Designing an antibody Fv against a Clostridium YPEB domain protein

The binder covers a patch of strands, loops and helix edges on the Peptidase propeptide and YPEB domain protein from Clostridium, where exposed hydrophobic side chains lie among charged ones.

Target sequence, possibly a single domain: MNDFYYKLWNDYQGSYAISPREAVQIALQYIPYQLVEIGLGAENEILIYKVTVRTPIGMYEVKVDTRTGEVLGISRKSE

Starting Fv: VH: EVQLVQSGAEVKKPGASVKVSCKASGYTFTDYFIHWVRQAPGQGLEWMGRIDADLGLTNYAQKFQGRVTMTRDTSISTAYMELSRLRSDDTAVYYCARLRLSYWGQGTLVTVSS VL: QSVLTQPPSVSEAPRQRVTISCSGSSSIFASLHIHWYQQLPGKAPKLLIYYNNRRAAGVSDRFSGSKSGTSASLAISGLQSEDEADYYCAAWDRSLVAWVFGGGTKLTVL

Predicted starting complex, target first:
Amino acid sequence: MNDFYYKLWNDYQGSYAISPREAVQIALQYIPYQLVEIGLGAENEILIYKVTVRTPIGMYEVKVDTRTGEVLGISRKSE
Amino acid sequence: EVQLVQSGAEVKKPGASVKVSCKASGYTFTDYFIHWVRQAPGQGLEWMGRIDADLGLTNYAQKFQGRVTMTRDTSISTAYMELSRLRSDDTAVYYCARLRLSYWGQGTLVTVSS
Amino acid sequence: QSVLTQPPSVSEAPRQRVTISCSGSSSIFASLHIHWYQQLPGKAPKLLIYYNNRRAAGVSDRFSGSKSGTSASLAISGLQSEDEADYYCAAWDRSLVAWVFGGGTKLTVL
Repeated sequence: MNDFYYKLWNDYQGSYAISPREAVQIALQYIPYQLVEIGLGAENEILIYKVTVRTPIGMYEVKVDTRTGEVLGISRKSE
Repeated sequence: EVQLVQSGAEVKKPGASVKVSCKASGYTFTDYFIHWVRQAPGQGLEWMGRIDADLGLTNYAQKFQGRVTMTRDTSISTAYMELSRLRSDDTAVYYCARLRLSYWGQGTLVTVSS
Repeated sequence: QSVLTQPPSVSEAPRQRVTISCSGSSSIFASLHIHWYQQLPGKAPKLLIYYNNRRAAGVSDRFSGSKSGTSASLAISGLQSEDEADYYCAAWDRSLVAWVFGGGTKLTVL
């Protein structure tokens, strides 16, 4: 884990965080198909959950703000 | 350098519609939702809704449900907001934004007057 | 009308410290993460503070944020004339599935 993730993690204190289970629920409410995996990443200096969902037209990665639970966007994911 | 560049000012009569564009650059357009926020003269900021730039799915604030339509054209990285059945209290500056990441368009003034 | 409530205006002398408050109902406010935006006259809003107390890139350490269960505050120390602006608190509300803004606070530096 690089220094960027440690900095974001240390800044995590003093605020509520969305659990991985909650992030999966949020992602599946948005794209109600098959959960494949959940990961943690950083984009634009914020920590996000990357929830991968398989759909009939391909795989998508749903990006969930780890503090607020806002869905920030999605990306198409190659297999 | 993320940029959101909006279309120019519009003057409309009550009952008409307006469509504002927001061209994105500096990032992969389909990766993030585009939000629309308006601000009437001398008033605060008001969230109107958002669009999923990839799937085209929308979520509108209740106040605008039935009058607002948000669309996008992924081939030119552009989002659109259309507001119908305009009335004088729709006079405002309309912004597109990625609110969480704080990239805002320059704003588009829409004036509705008879 | 706003879920988040701010005083309409505050004023303070140059080089002094001012705080701008943001409050909401106690049952919801505790779960919100408060962000703060500065809007200079004629400009689009600019993010200052996010997640209650983190400064955005390039923002002076004269700006700071804090939050309790019922209110949040933006503090500006060493006030300068260029700090005259409108300031908004905002949050993503999971239950409304919406961004909500405070009514805004006009800061005057006397």

H: and L: mark the binder's heavy and light chains, and unprefixed residues are the target's. Numbering is sequential along each chain. Every structure and outcome here is computed, and nothing was measured.

1. What happens with H:His35→Gln and L:Tyr51→Phe? Computed binding falls far below that of the starting design, and no reliable pose emerges. H:His35 only grazes Glu70, while L:Tyr51 lies against Arg67 and Thr68 and hydrogen-bonds to Asp65. Phenylalanine lacks the hydroxyl for that bond, a plausible cost, though either mutation could be responsible.

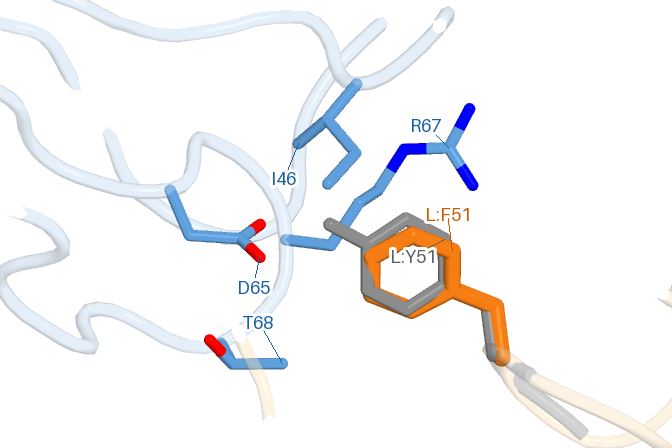
L:Tyr51→Phe beside Asp65, Arg67 and Thr68, with the old side chain gray, the new one orange and target residues blue. Throughout, dashed lines are the polar contacts of just the one model drawn; the discussion ignores those that don't recur across predictions.

2. How do L:His33→Arg and L:Arg54→Lys fare? The variant is a much poorer predicted binder, with no dependable placement. L:His33 nestles among Ser15, Tyr16, Arg67 and Thr68, bonding to the Tyr16 backbone, and L:Arg54 forms a salt bridge with Asp11. A longer, positive side chain at L:33 may crowd or repel Arg67.

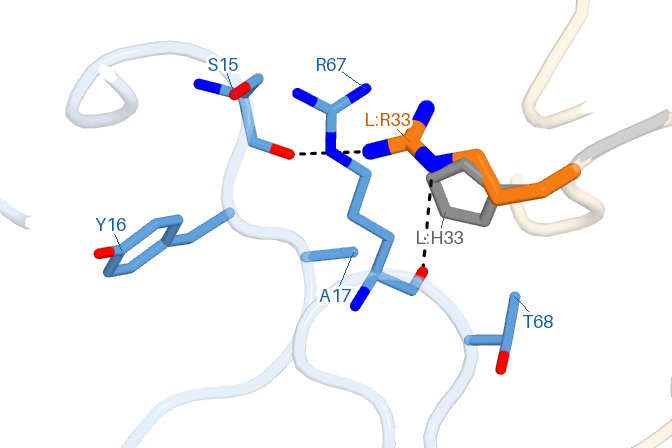
L:His33→Arg near Ser15, Tyr16, Arg67 and Thr68.

3. What about H:Tyr32→Asn with L:Trp99→Tyr? The predicted effect is negative. L:Tyr99 keeps tryptophan's hydrogen bond and packing with Glu70. H:Asn32 still bonds to Glu43 and finds the Leu72 backbone, but gives up the Asn44 bond and the ring's cover over Leu72, which may explain the decline.

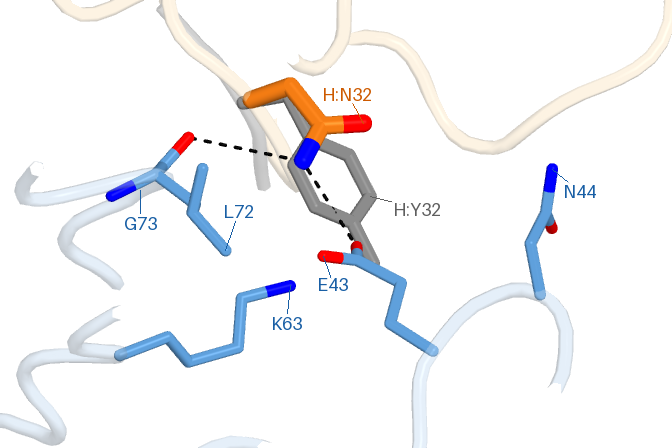
H:Tyr32→Asn near Glu43, Asn44 and Leu72.

4. What follows from H:Arg100→Phe and L:Trp99→Lys? Computed binding goes down sharply, leaving the pose uncertain. H:Arg100 rests on Ile46 in an otherwise acidic neighborhood, which may suit phenylalanine poorly. Lysine could pair with Glu70 but lacks the broad face that L:Trp99 lays against it.

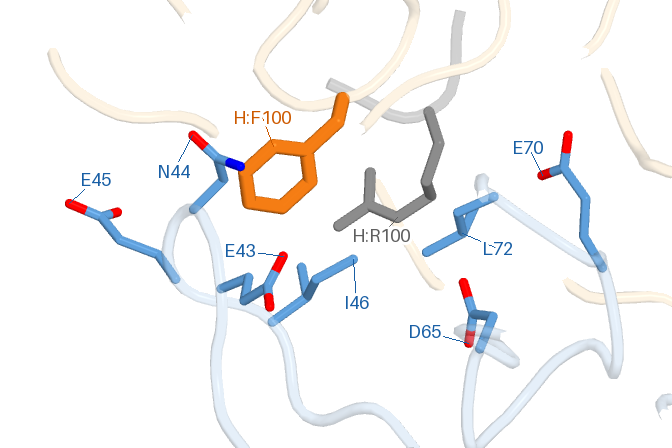
H:Arg100→Phe, overlaid on the earlier design's pose, near Ile46, Asp65 and Glu70.

5. Where do L:Tyr51→Glu and L:Trp99→Tyr lead? The pair is predicted to be very harmful, and the complex cannot be modelled with confidence. Glutamate replaces a ring that bonds to Asp65 with a charge that could repel it. L:Tyr99 held on to Glu70 in round 3, so suspicion leans toward L:51.

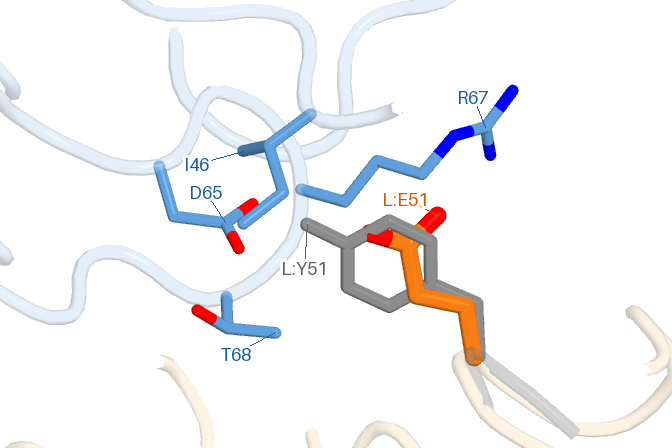
L:Tyr51→Glu beside Asp65, Arg67 and Thr68.

6. How does the Fv respond to H:Leu57→Ile, H:Arg100→Gln and H:Leu101→Tyr? It is predicted to bind far worse, without a trustworthy pose. H:Leu57 leans on Tyr30 and H:Arg100 on Ile46, whereas H:Leu101 has no lasting target contact. Altered branching, lost charge or added bulk could each matter.

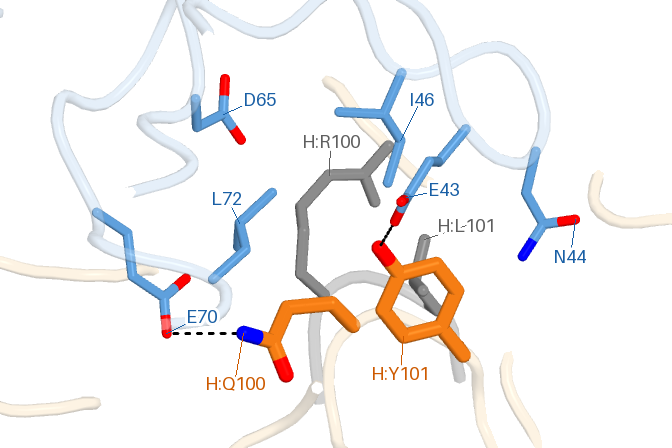
H:Arg100→Gln and H:Leu101→Tyr near Asn44, Ile46 and Leu72.

7. What do H:Asp31→Ser and H:Asp54→Glu do? Computed binding goes up, and both are carried forward in the best design so far. H:Ser31 retains the backbone hydrogen bond with Lys63 but drops the bond to Ser75. H:Glu54 loses the Arg76 salt bridge yet reaches Tyr60 as well as Ile74. The longer side chain's wider packing may outweigh the lost polar contacts.

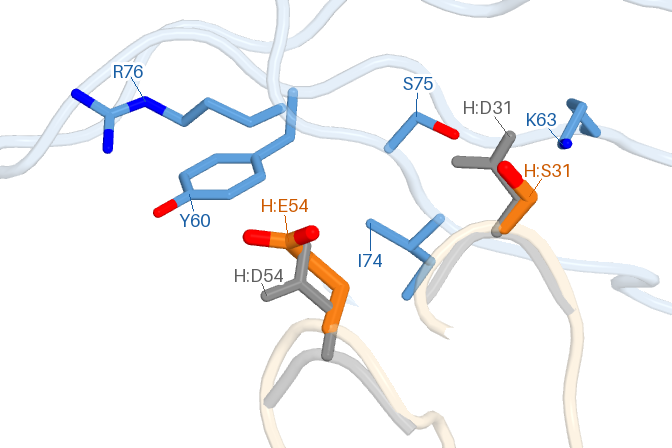
H:Asp31→Ser and H:Asp54→Glu near Tyr60, Lys63, Ile74, Ser75 and Arg76.

8. What comes of H:Arg50→Lys and L:Trp92→Leu? Against the updated design, the predicted effect is strongly negative, and no clear pose is found. H:Arg50 bonds to the Val71 backbone, which the shorter lysine may miss. Leucine offers Glu70 less surface than the L:Trp92 ring does.

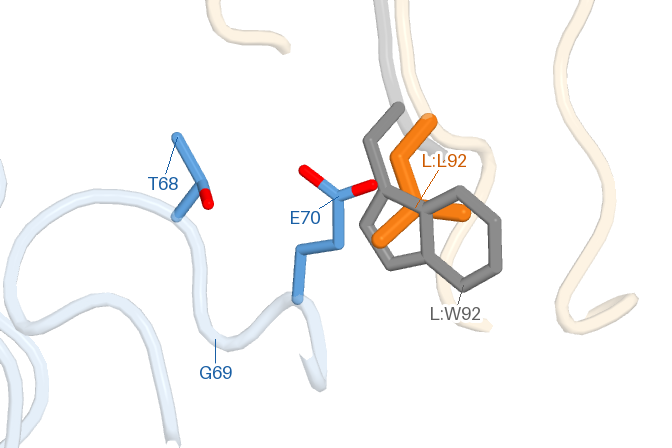
L:Trp92→Leu beside Thr68, Gly69 and Glu70.

9. How do H:Arg98→Gln and H:Arg100→Gln turn out? They give a poorer predicted binder. H:98 loses its faint touch on Asn44, and H:100 leaves Ile46 to bond with Asp65 and lie against Leu72. Removing positive charge near an acidic surface may cost more than those new contacts return.

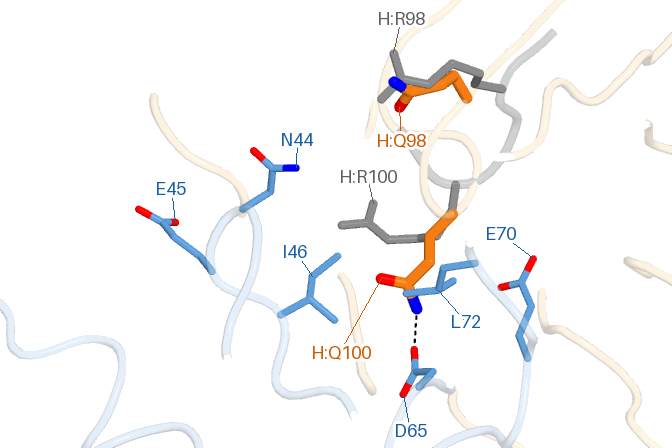
H:Arg98→Gln and H:Arg100→Gln near Asn44, Ile46, Asp65 and Leu72.

10. What is the effect of H:Ala53→Pro with L:Val97→Lys? The variant is predicted to bind better and becomes the best design so far. Neither original residue contacts the target steadily, nor does the proline, and the lysine merely brushes Gln29. Hydrogen bonds shift elsewhere, but the contacts do not explain the gain. Proline might stiffen its loop.

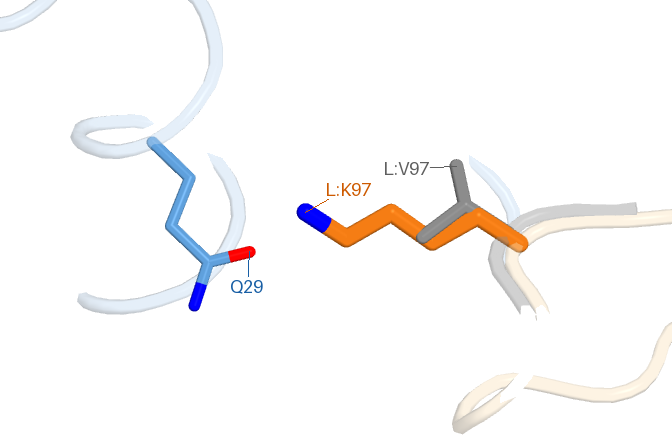
L:Val97→Lys near Gln29.

11. What about H:Leu55→Glu and L:Tyr50→Leu? Computed binding drops steeply, with no credible pose. H:Leu55 sits against Tyr60, a hydrophobic contact where a carboxylate would probably be unwelcome. The framework residue L:Tyr50 only skims Glu45, though its replacement may also contribute.

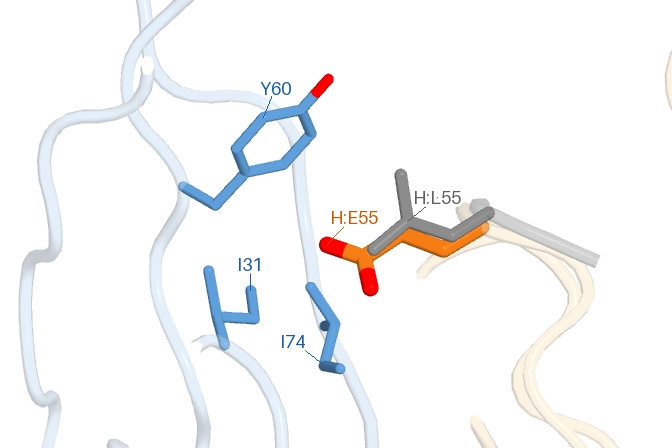
H:Leu55→Glu, overlaid on the earlier design's pose, near Ile31, Tyr60 and Ile74.

12. What do H:His35→Asn, L:Tyr51→Leu and L:Trp99→Asn bring? The result is a far poorer predicted binder whose placement is unresolved. Leucine cannot reproduce the L:Tyr51 hydrogen bond to Asp65. The asparagines shrink both L:Trp99, which grips Glu70, and H:His35, which just reaches it, perhaps leaving that glutamate poorly enclosed.

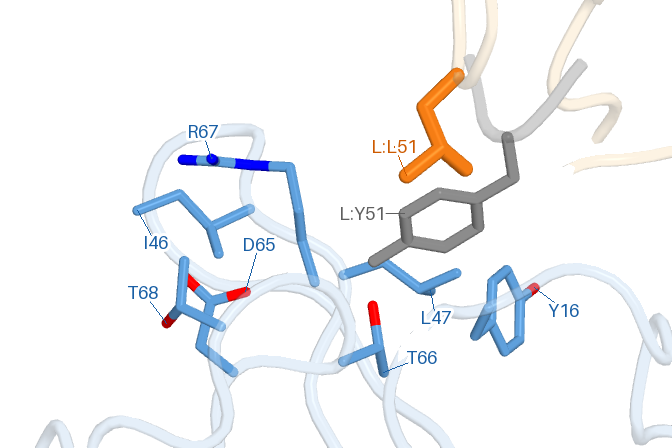
L:Tyr51→Leu near Ile46, Asp65 and Arg67.

13. How do H:Asp52→Asn, H:Leu99→Val and L:Ile28→Asp fare? The set is predicted to be helpful and joins the best design so far. H:52 trades packing against Ile74 for a bond to its backbone, which asparagine's amide can donate. H:99 withdraws from Ile46 and Leu72 and now only grazes Asn44, while L:28 stays out of steady contact. Meanwhile H:Arg50 gains a Glu70 salt bridge and bonds to Tyr30 and the Val71 backbone. That network may underlie the gain, but no single mutation can be credited.

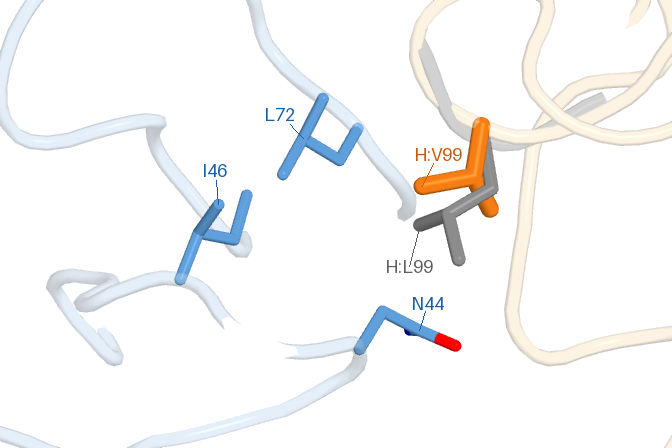
H:Leu99→Val near Asn44, Ile46 and Leu72.

14. What happens with L:His33→Gln and L:Tyr51→Lys? The Fv is predicted to bind much worse and has no convincing pose. L:His33 fits against Tyr16, Arg67 and Thr68, and L:Tyr51 now spans Ile46, Asp65 and Arg67. Both replacements can hydrogen-bond, but flexible chains may fill these sites less well than flat rings.

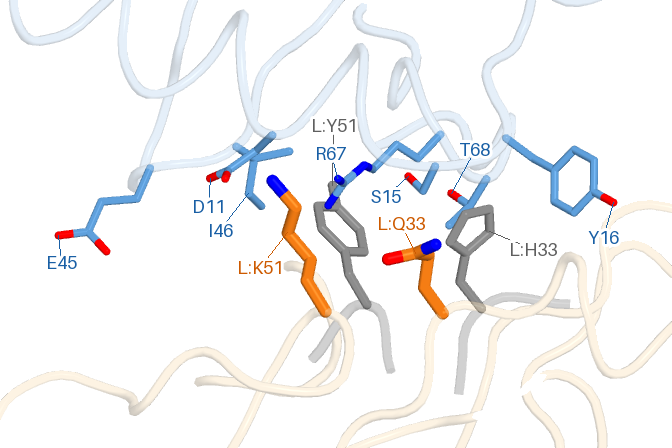
L:His33→Gln and L:Tyr51→Lys near Tyr16, Ile46, Arg67 and Thr68.

15. Where do H:Phe33→Val and L:Arg94→Ala lead? Computed binding goes down a long way. H:Val33 preserves the backbone bond and contact with Leu72, but no longer covers Val71 and Gly73. L:Ala94 loses the Glu22 salt bridge and Ile18 contact, and scarcely reaches Thr68. Both truncations remove contact surface, the likely cost.

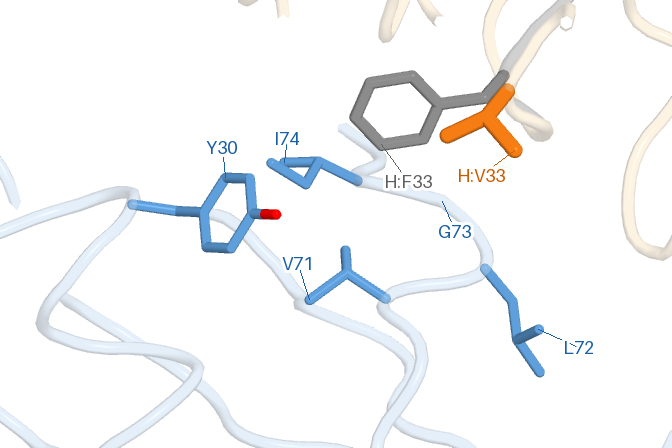
H:Phe33→Val beside Val71, Leu72 and Gly73.

16. What do H:Arg50→Tyr and L:Lys97→Asn change? Together they are predicted to be harmless, with no clear gain, so neither is kept. H:Tyr50 gives up the Glu70 and Val71 bonds but keeps the bond to Tyr30 and stacks against it. L:Asn97 also bonds to Tyr30, which lysine only brushed. These contacts may offset the losses.

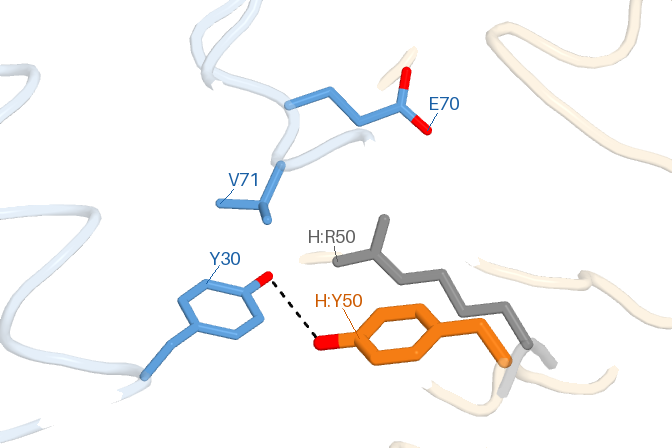
H:Arg50→Tyr near Tyr30, Glu70 and Val71.

The best design overall comes from round 13 and is a far better predicted binder than the start, with a confidently modelled interface. It carries H:Asp31→Ser, H:Asp52→Asn, H:Ala53→Pro, H:Asp54→Glu, H:Leu99→Val, L:Ile28→Asp and L:Val97→Lys.

Its sequences: VH: EVQLVQSGAEVKKPGASVKVSCKASGYTFTSYFIHWVRQAPGQGLEWMGRINPELGLTNYAQKFQGRVTMTRDTSISTAYMELSRLRSDDTAVYYCARVRLSYWGQGTLVTVSS VL: QSVLTQPPSVSEAPRQRVTISCSGSSSDFASLHIHWYQQLPGKAPKLLIYYNNRRAAGVSDRFSGSKSGTSASLAISGLQSEDEADYYCAAWDRSLKAWVFGGGTKLTVL

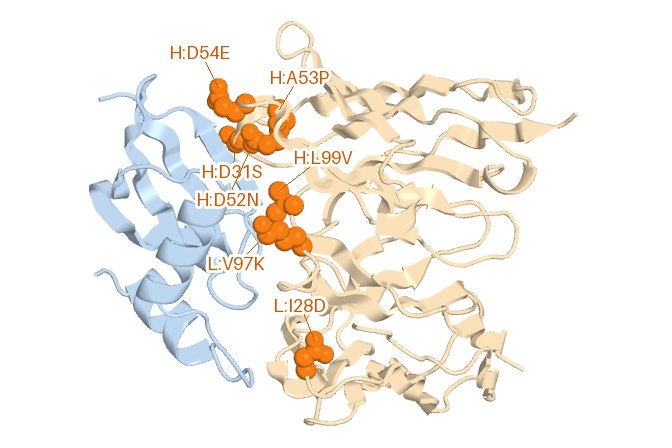
The whole final complex, with the target pale blue, the binder pale orange and side chains that differ from the start as orange spheres.

What does this target want from a binder? Since mutations always came in groups, each preference is an inference. The predictions favor rings at the main contacts: H:Tyr32 and H:Phe33 around Leu72, L:His33 by Tyr16, L:Tyr51 bonding to Asp65, and L:Trp92 and L:Trp99 against Glu70. They favor arginine at L:94 for Glu22 and at H:98 and H:100 near Asn44 and Ile46. H:50 appears to suit a large hydrogen-bond donor, either arginine or tyrosine, the latter tried only alongside L:Asn97. Along the Ile74 strand, the favored combination is an amide at H:52, proline at H:53, glutamate at H:54 and leucine at H:55 against Tyr60.

The predictions argue against replacing L:Tyr51, shrinking the contact rings, stripping those arginines or putting a charge at H:55. Gains come with changes around the aromatic contacts that leave the rings themselves in place.